Biochemist: The target is the CUB domain-containing protein from Caenorhabditis japonica, possibly one domain of it. The binder is a nanobody of 118 residues, and both chains are numbered sequentially.
Target sequence: MPVISQSGSNGTMVSPNYPSEYDSYDEQVYQISVALGMQVNMTIDDFTTEVDADYLNIYNSTLQSNSTLVATLSGAFVAPFNYISPSNHMSLKFVSDGSLQYKGWHMYWSIC
Starting binder: QVQLVESGGGLVQPGGSLRLSCAASGFTLSDYLINWYRQVPGQGLEWVTSIARDGFGVYADSVKGRFTVSRDNPKSTVSLQMNSLKPEDTGVYYCMAINDEKDNERHWGQGTQVTVSS

Structure prediction before any mutation:
Amino acid sequence: MPVISQSGSNGTMVSPNYPSEYDSYDEQVYQISVALGMQVNMTIDDFTTEVDADYLNIYNSTLQSNSTLVATLSGAFVAPFNYISPSNHMSLKFVSDGSLQYKGWHMYWSIC
Amino acid sequence: QVQLVESGGGLVQPGGSLRLSCAASGFTLSDYLINWYRQVPGQGLEWVTSIARDGFGVYADSVKGRFTVSRDNPKSTVSLQMNSLKPEDTGVYYCMAINDEKDNERHWGQGTQVTVSS
Repeated sequence: MPVISQSGSNGTMVSPNYPSEYDSYDEQVYQISVALGMQVNMTIDDFTTEVDADYLNIYNSTLQSNSTLVATLSGAFVAPFNYISPSNHMSLKFVSDGSLQYKGWHMYWSIC
Repeated sequence: QVQLVESGGGLVQPGGSLRLSCAASGFTLSDYLINWYRQVPGQGLEWVTSIARDGFGVYADSVKGRFTVSRDNPKSTVSLQMNSLKPEDTGVYYCMAINDEKDNERHWGQGTQVTVSS
């Protein structure tokens, strides 16, 4: 499964098919890497998933592991969500199951 | 067997404070990210805060500056200090533990009621 990677000074990321519904059994990894010495300031401004079934995991590294996991977001009342990475890297993993699908999520980020 | 139990809920006046606790048994708390969610009347389940394994907390905008999450891994507990409470903070508060290395294994508590009313 291809990782969606971004760099530079700002960008946007969305769930699969956004603003159309994401698929059942999606698993998509997103990575942001910016210049050393900078941080990533990210904001999720739209978020709707099936609570408890579909999650967006946020990590403070380009590696998705239990030690880098910062938050697990689910449901319809997450946005707005803001997070500033402690370093010049972060990543996200979106996982959906075989039940209801919704529009998913939209985020934007910038260096800070 | 894995168990999470929330406590510390109750009735409080606007501007008051409560401290919620989430006690874990049957698993190693230090291996899990701990989340607080709340079920608000008339809304679905709302994410409130997460605390990473190293103790770093992140917060929903609606509670930033008012709520503080902390963990005591030796005691297998996570606490949520809620200050400057508002009527819109009323709801059932759930803690949830997740371990990314165990296929996003999730354990939910049964909830504790928080009511903010004059």
What does the site look like?

Structural biologist: Everything here, structures and binding outcomes alike, is computed, and none of it is an experimental finding. The target's site joins a greasy patch (L69, V70, A71, L73, F81, Y83) to a more polar region (N57, Y59, N66), with the acidic D52 at another edge. In the starting model, the binder's L33, S50 and V58 cover the patch, with framework W47 on L73 and F81. D100 and its CDR3 neighbours reach the polar region, and R106 reaches D52.

Biochemist: Trial 1 makes two replacements, A52→I in CDR2 + D100→L in CDR3. How does it fare?

Structural biologist: It comes out far behind in the prediction, so the start remains the incumbent. D100 hydrogen-bonds to the target's N57 and Y59, forms a salt bridge with its K93, and bonds to N66 through its own backbone. A52 only grazes L69. The variant has no reliable modelled pose, so its contacts are unknown. Leucine can offer neither charge nor side-chain hydrogen bonds, a likely problem here, though A52→I may contribute.

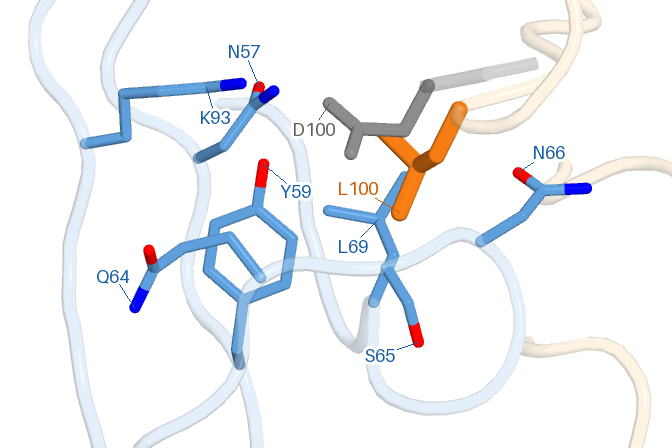
Close-up of D100→L laid onto the earlier design's pose, old side chain gray, new one orange, and target residues N57, Y59, N66 and K93 among those in blue. These views use one predicted model apiece and draw its polar contacts as dashes; the discussion ignores those that don't recur across predictions.

Biochemist: Trial 2 is D31→E, in CDR1.

Structural biologist: It is level with the incumbent by the score, and the incumbent stays. D31 bonds to the target's N66 through its backbone; E31 merely skims N66. The acid is kept, which may be why little changes.

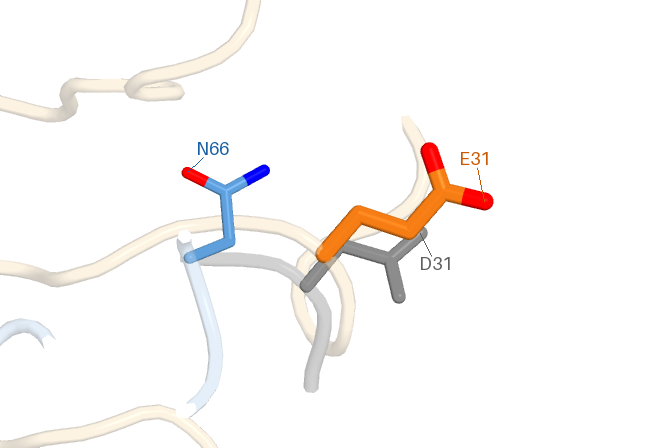
Close-up of D31→E beside the target's N66.

Biochemist: Trial 3 pairs L33→E in CDR1 + R53→Y in CDR2.

Structural biologist: The pair is expected to reduce affinity by a large margin, and it is dropped. L33 lies against the target's L69, V70 and A71, while R53 rests on N66. No dependable pose emerges for the variant. A charged glutamate probably suits that greasy surface badly, but the trial cannot separate it from R53→Y.

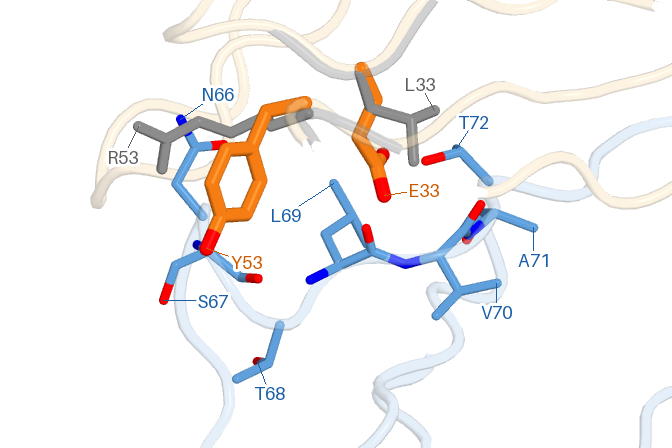
Close-up of L33→E + R53→Y laid onto the earlier design's pose, with target residues N66, L69, V70 and A71 among those drawn.

Biochemist: Trial 4 is D31→H in CDR1 + S50→L in CDR2.

Structural biologist: Inferior by the score, and heavily so; the incumbent stands. S50 is a small residue sitting on the target's A71, and D31 has its backbone bond to N66. The model gives no trustworthy pose for the replacements. Leucine's extra bulk may crowd the site, but D31→H could be just as responsible.

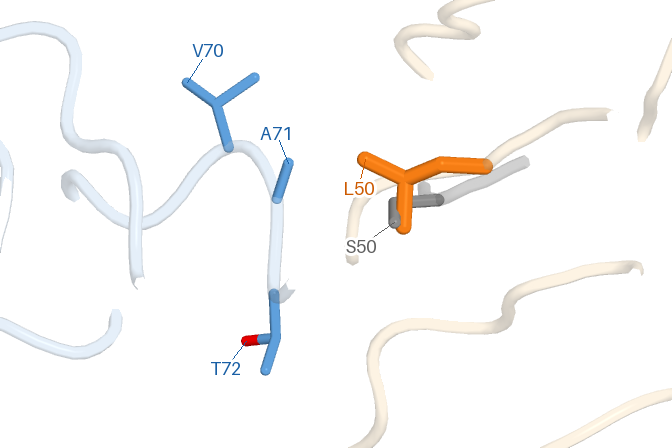
Close-up of S50→L near the target's V70, A71 and T72.

Biochemist: Trial 5 is A52→L in CDR2 + N104→D in CDR3.

Structural biologist: This one comes out behind in the prediction, plainly though not drastically, and is not kept. Both original residues have only marginal contact, A52 with the target's L69 and N104 with N57. With the variant's pose uncertain, the contacts don't explain the loss or divide it between the two.

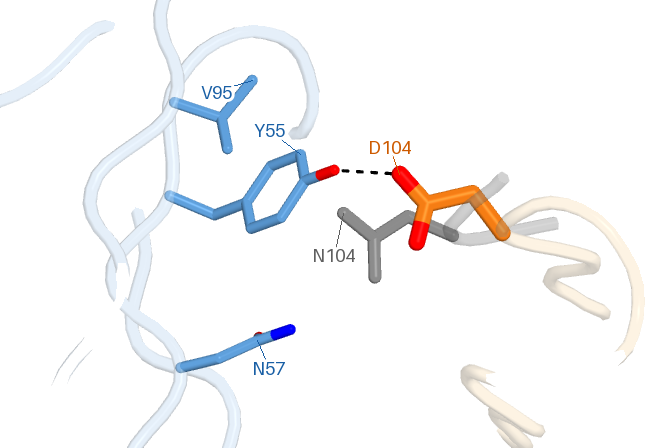
Close-up of N104→D near the target's Y55, N57 and V95.

Biochemist: Trial 6 is V58→M in CDR2 + R106→E in CDR3.

Structural biologist: The combination is expected to reduce affinity, so the incumbent holds. V58 packs against the target's V70 and Y83. R106's side chain bonds to the backbone of D52 and lies on Y55. The new pose is unreliable, but E106 would put a negative charge near the target's own acid, a plausible source of repulsion. V58→M may also play a part.

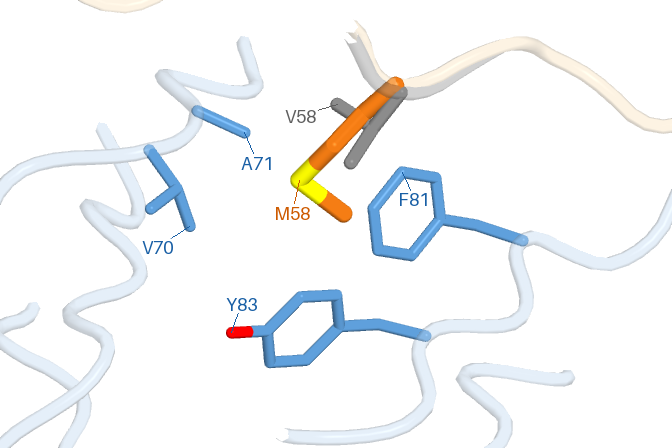
Close-up of V58→M near the target's V70, A71, F81 and Y83.

Biochemist: Trial 7 is E101→D + D103→G, both in CDR3.

Structural biologist: It is superior by the score and becomes the incumbent, with both replacements carried forward. E101 only packs on the target's N66; D101 still does, and its side chain also bonds to N66's backbone. Residue 103 has no steady contact before or after. Elsewhere, F56 now packs on Y83. The shorter acid may simply fit better beside N66, but D103→G is not tested alone.

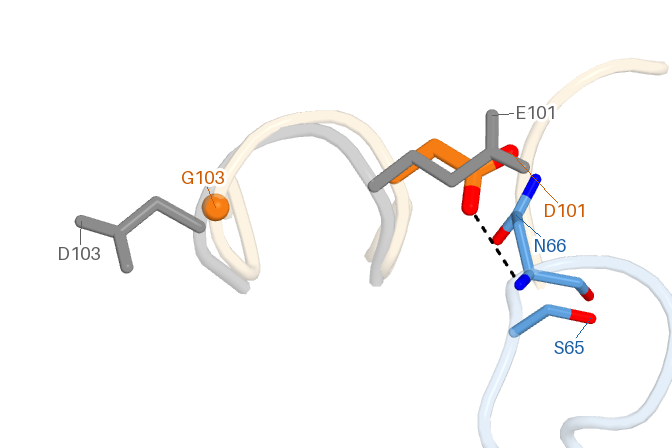
Close-up of E101→D + D103→G near the target's S65 and N66.

Biochemist: Trial 8 is N99→T + D100→N, again in CDR3.

Structural biologist: It falls far behind the incumbent in the prediction and is rejected. N99 bonds to and packs on the target's N66, while D100 holds its bonds to N57 and Y59 and the salt bridge with K93. No firm pose is available for the variant. Asparagine is close to aspartate in size but uncharged, so the missing charge may matter, with N99→T a possible accomplice.

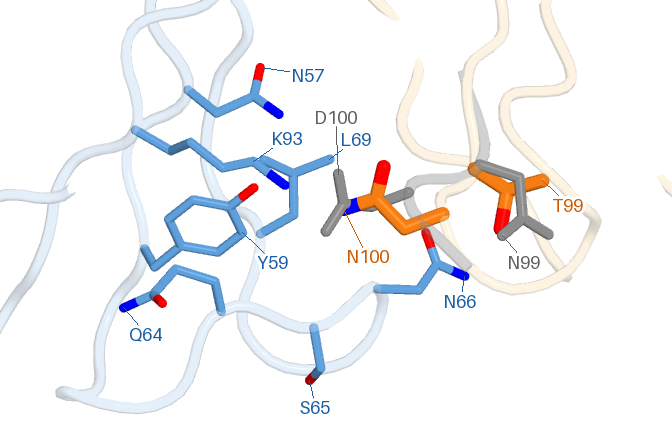
Close-up of N99→T + D100→N laid onto the earlier design's pose, with target residues N57, Y59, N66 and K93 among those drawn.

Biochemist: Trial 9 is I98→V, in CDR3, by itself.

Structural biologist: The replacement is expected to enhance affinity, and V98 joins the incumbent. Yet its own contacts hardly differ: both side chains lightly touch the target's N66, L69 and T72. R106 gains packing on D52, and D100 loses packing on S65. These small shifts don't clearly explain the gain.

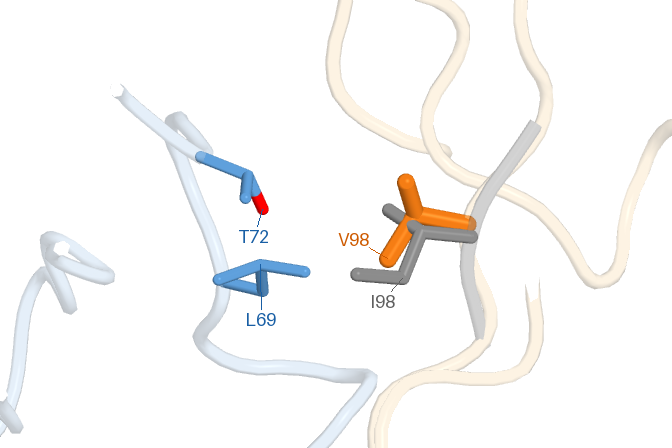
Close-up of I98→V near the target's L69 and T72.

Biochemist: Trial 10 is D54→G, in CDR2.

Structural biologist: No real difference from the incumbent by the score, so it isn't adopted. Neither D54 nor G54 has a steady contact with the target, which fits the flat result.

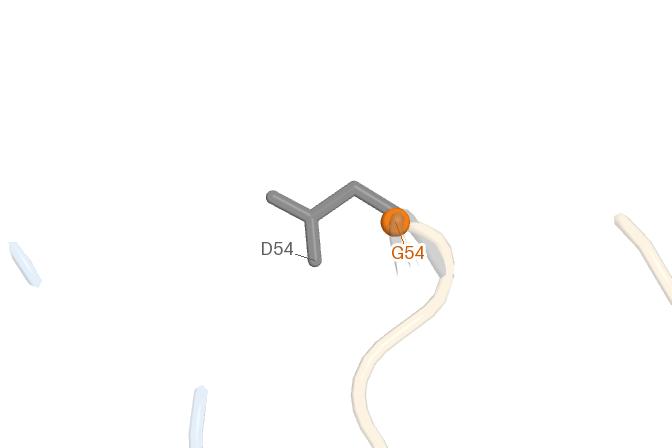
Close-up of D54→G, with no target residue close enough to be drawn.

Biochemist: Trial 11 is S50→L in CDR2 + D100→G in CDR3.

Structural biologist: It is inferior by a wide margin, and the incumbent is unchanged. This time there is a pose to inspect. L50 still packs on the target's A71, but G100 keeps only the backbone bond to N66. Its bonds to N57 and Y59 and the salt bridge with K93 disappear, as expected for a residue with no side chain. N104 picks up a bond to N57, while R53 and R106 lose packing on N66 and D52. The lost acid is a likely cause, though S50→L is not cleared.

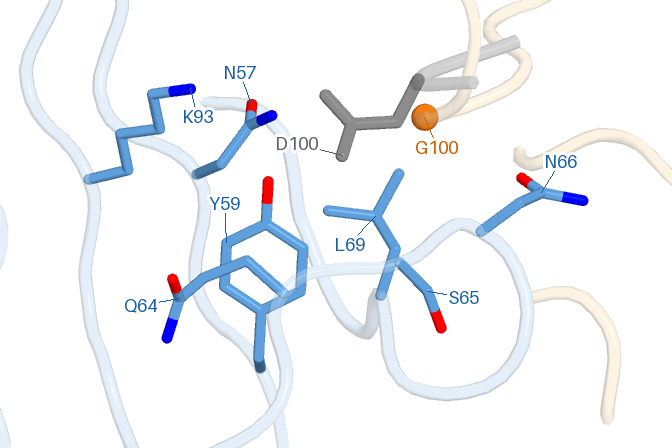
Close-up of D100→G, with target residues N57, Y59, N66 and K93 among those drawn.

Biochemist: Trial 12 is S50→Q in CDR2 + D101→N in CDR3.

Structural biologist: A large drop in expected affinity; neither replacement is kept. S50 packs on the target's A71, and D101 bonds to N66's backbone. The variant's pose can't be trusted. Glutamine is bulkier than serine and asparagine lacks aspartate's charge; either could hurt.

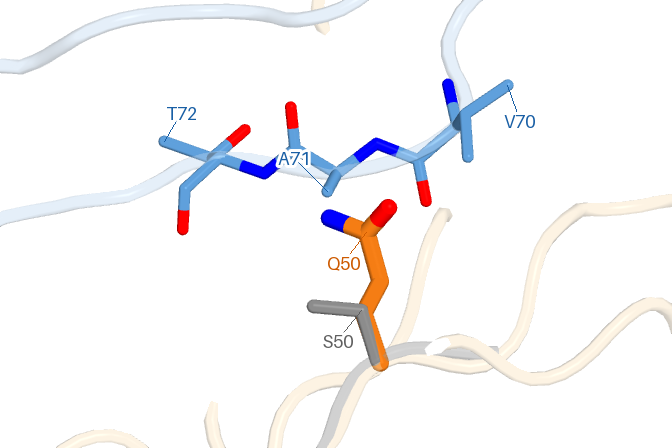
Close-up of S50→Q laid onto the earlier design's pose, near the target's V70, A71 and T72.

Biochemist: Trial 13 is L33→I, in CDR1, alone.

Structural biologist: It comes out behind in the prediction, so L33 stays. I33 still packs on the target's L69 and A71 but loses V70. N35 and Y37 gain bonds to the backbones of T72 and S74, while E46, R53 and F56 lose packing on F77, N66 and V70. Isoleucine is just as greasy, so its different shape is the likelier problem.

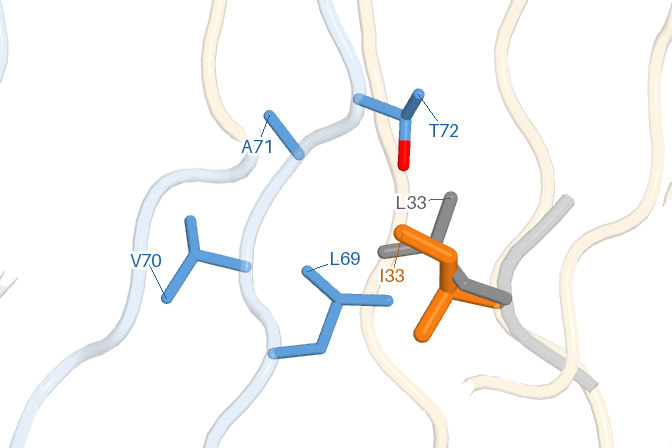
Close-up of L33→I near the target's L69, V70, A71 and T72.

Biochemist: Trial 14 is N35→T in CDR1 + R53→V in CDR2.

Structural biologist: The pair is superior by the score and becomes the incumbent. T35, like N35, only brushes the target's T72. V53 gives up R53's packing on N66 for light touches on N66 and S67. R106 gains a bond to T72 but loses packing on D52. N99 swaps its bond to N66 for packing, and D100 gains packing on S65 but loses its salt bridge with K93. With gains and losses mixed, the contacts don't settle the cause or which replacement matters.

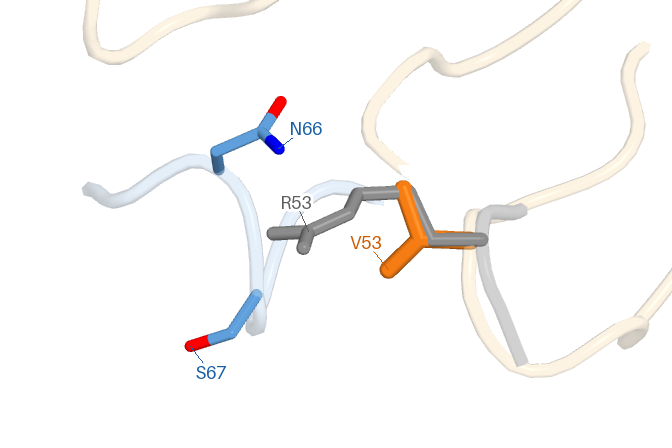
Close-up of R53→V near the target's N66 and S67.

Biochemist: Trial 15 is N104→G + R106→K, both in CDR3.

Structural biologist: It is expected to reduce affinity, and the incumbent survives. N104 bonds to and packs on the target's Y55; G104 has no steady contact. R106 has a salt bridge with D52, a bond to T72 and packing on Y55, of which K106 keeps only the packing. Lysine retains the positive charge, so charge alone doesn't seem to replace what arginine does, but the two losses arrive together.

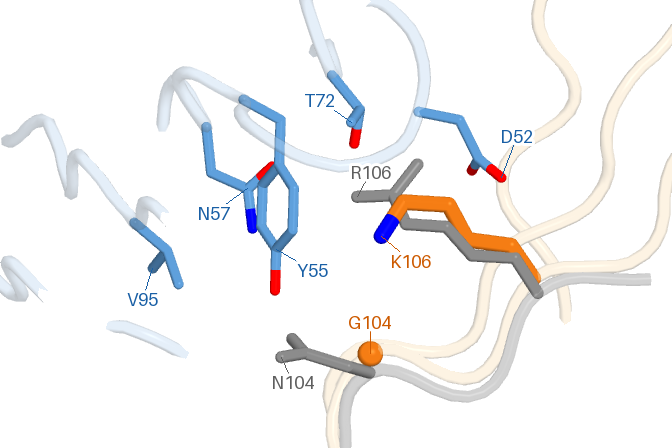
Close-up of N104→G + R106→K, with target residues D52, Y55 and T72 among those drawn.

Biochemist: Trial 16 is V58→S in CDR2 + V98→I in CDR3, the latter restoring the original residue.

Structural biologist: Far inferior by the score, so both valines stay. V58 packs on the target's V70, F81 and Y83; S58 only grazes V70 and Y83. Residue 98 keeps the same light contacts. D61 loses packing on P80, and R106 trades its T72 bond for contacts with D52. Small, polar serine probably covers the greasy patch poorly, although V98→I may add to the loss.

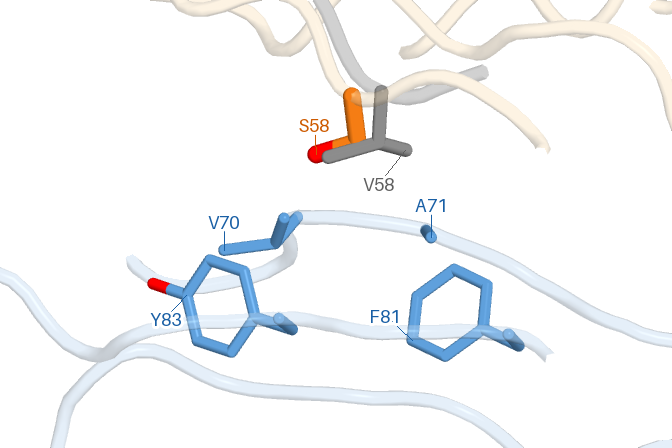
Close-up of V58→S in trial 16, near the target's V70, A71, F81 and Y83.

Biochemist: Trial 17 is T35→N in CDR1 + V58→S in CDR2.

Structural biologist: It also comes out behind the incumbent in the prediction, by a plain margin. S58 packs on the target's F81 but loses V70 and Y83, again consistent with serine being a poor greasy cover. N35 touches T72 as lightly as T35 does. D100 regains its salt bridge with K93, and R106 loses its bond to T72. The share due to T35→N is unknown.

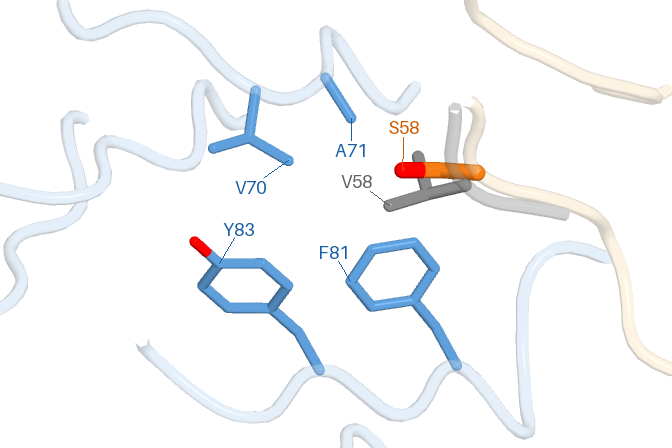
Close-up of V58→S in trial 17, near the target's V70, A71, F81 and Y83.

Biochemist: Which design finishes best?

Structural biologist: The one from trial 14, carrying E101→D, D103→G, I98→V, N35→T and R53→V. It is predicted to be far better than the start.
Final binder: QVQLVESGGGLVQPGGSLRLSCAASGFTLSDYLITWYRQVPGQGLEWVTSIAVDGFGVYADSVKGRFTVSRDNPKSTVSLQMNSLKPEDTGVYYCMAVNDDKGNERHWGQGTQVTVSS

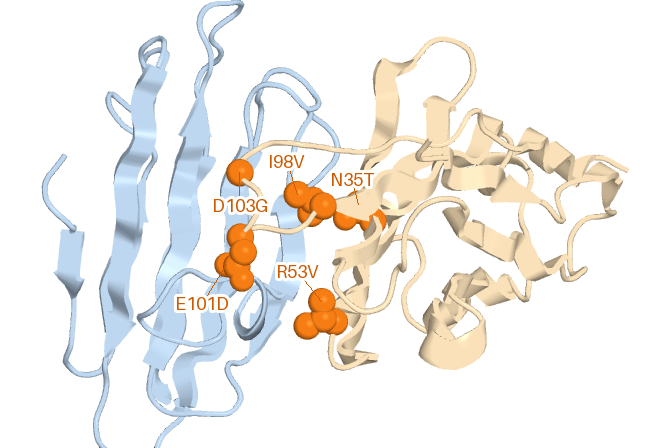
The whole final complex, target pale blue and binder pale orange, with the side chains that differ from the start as orange spheres.

Biochemist: So what does this target want from a binder?

Structural biologist: The predictions favor a greasy centre with a polar, charged CDR3 beside it. Against the target's L69, V70 and A71, keep leucine at 33: isoleucine alone is worse, and glutamate fares badly in a pair. At 58, valine suits V70, F81 and Y83; serine loses in two pairs and methionine in one. Keep 50 small, since leucine and glutamine appear only in losing pairs.

In CDR3, keep aspartate at 100 for N57 and Y59. Leucine, asparagine and glycine all accompany large losses, whereas the modelled salt bridge with K93 can vanish without harm. Aspartate at 101 looks good beside N66, and valine beats isoleucine at 98. Arginine at 106 suits D52, and asparagine at 104 suits Y55, though their replacements are tested only in pairs. Positions 31 and 54 tolerate the single changes tried, to glutamate and glycine. Threonine at 35 and valine at 53 help as a pair. Framework contacts such as W47 on L73 and F81 are never varied, so their importance remains open.

Above all, avoid putting charge or small polar groups on the greasy patch, or removing the acid at 100.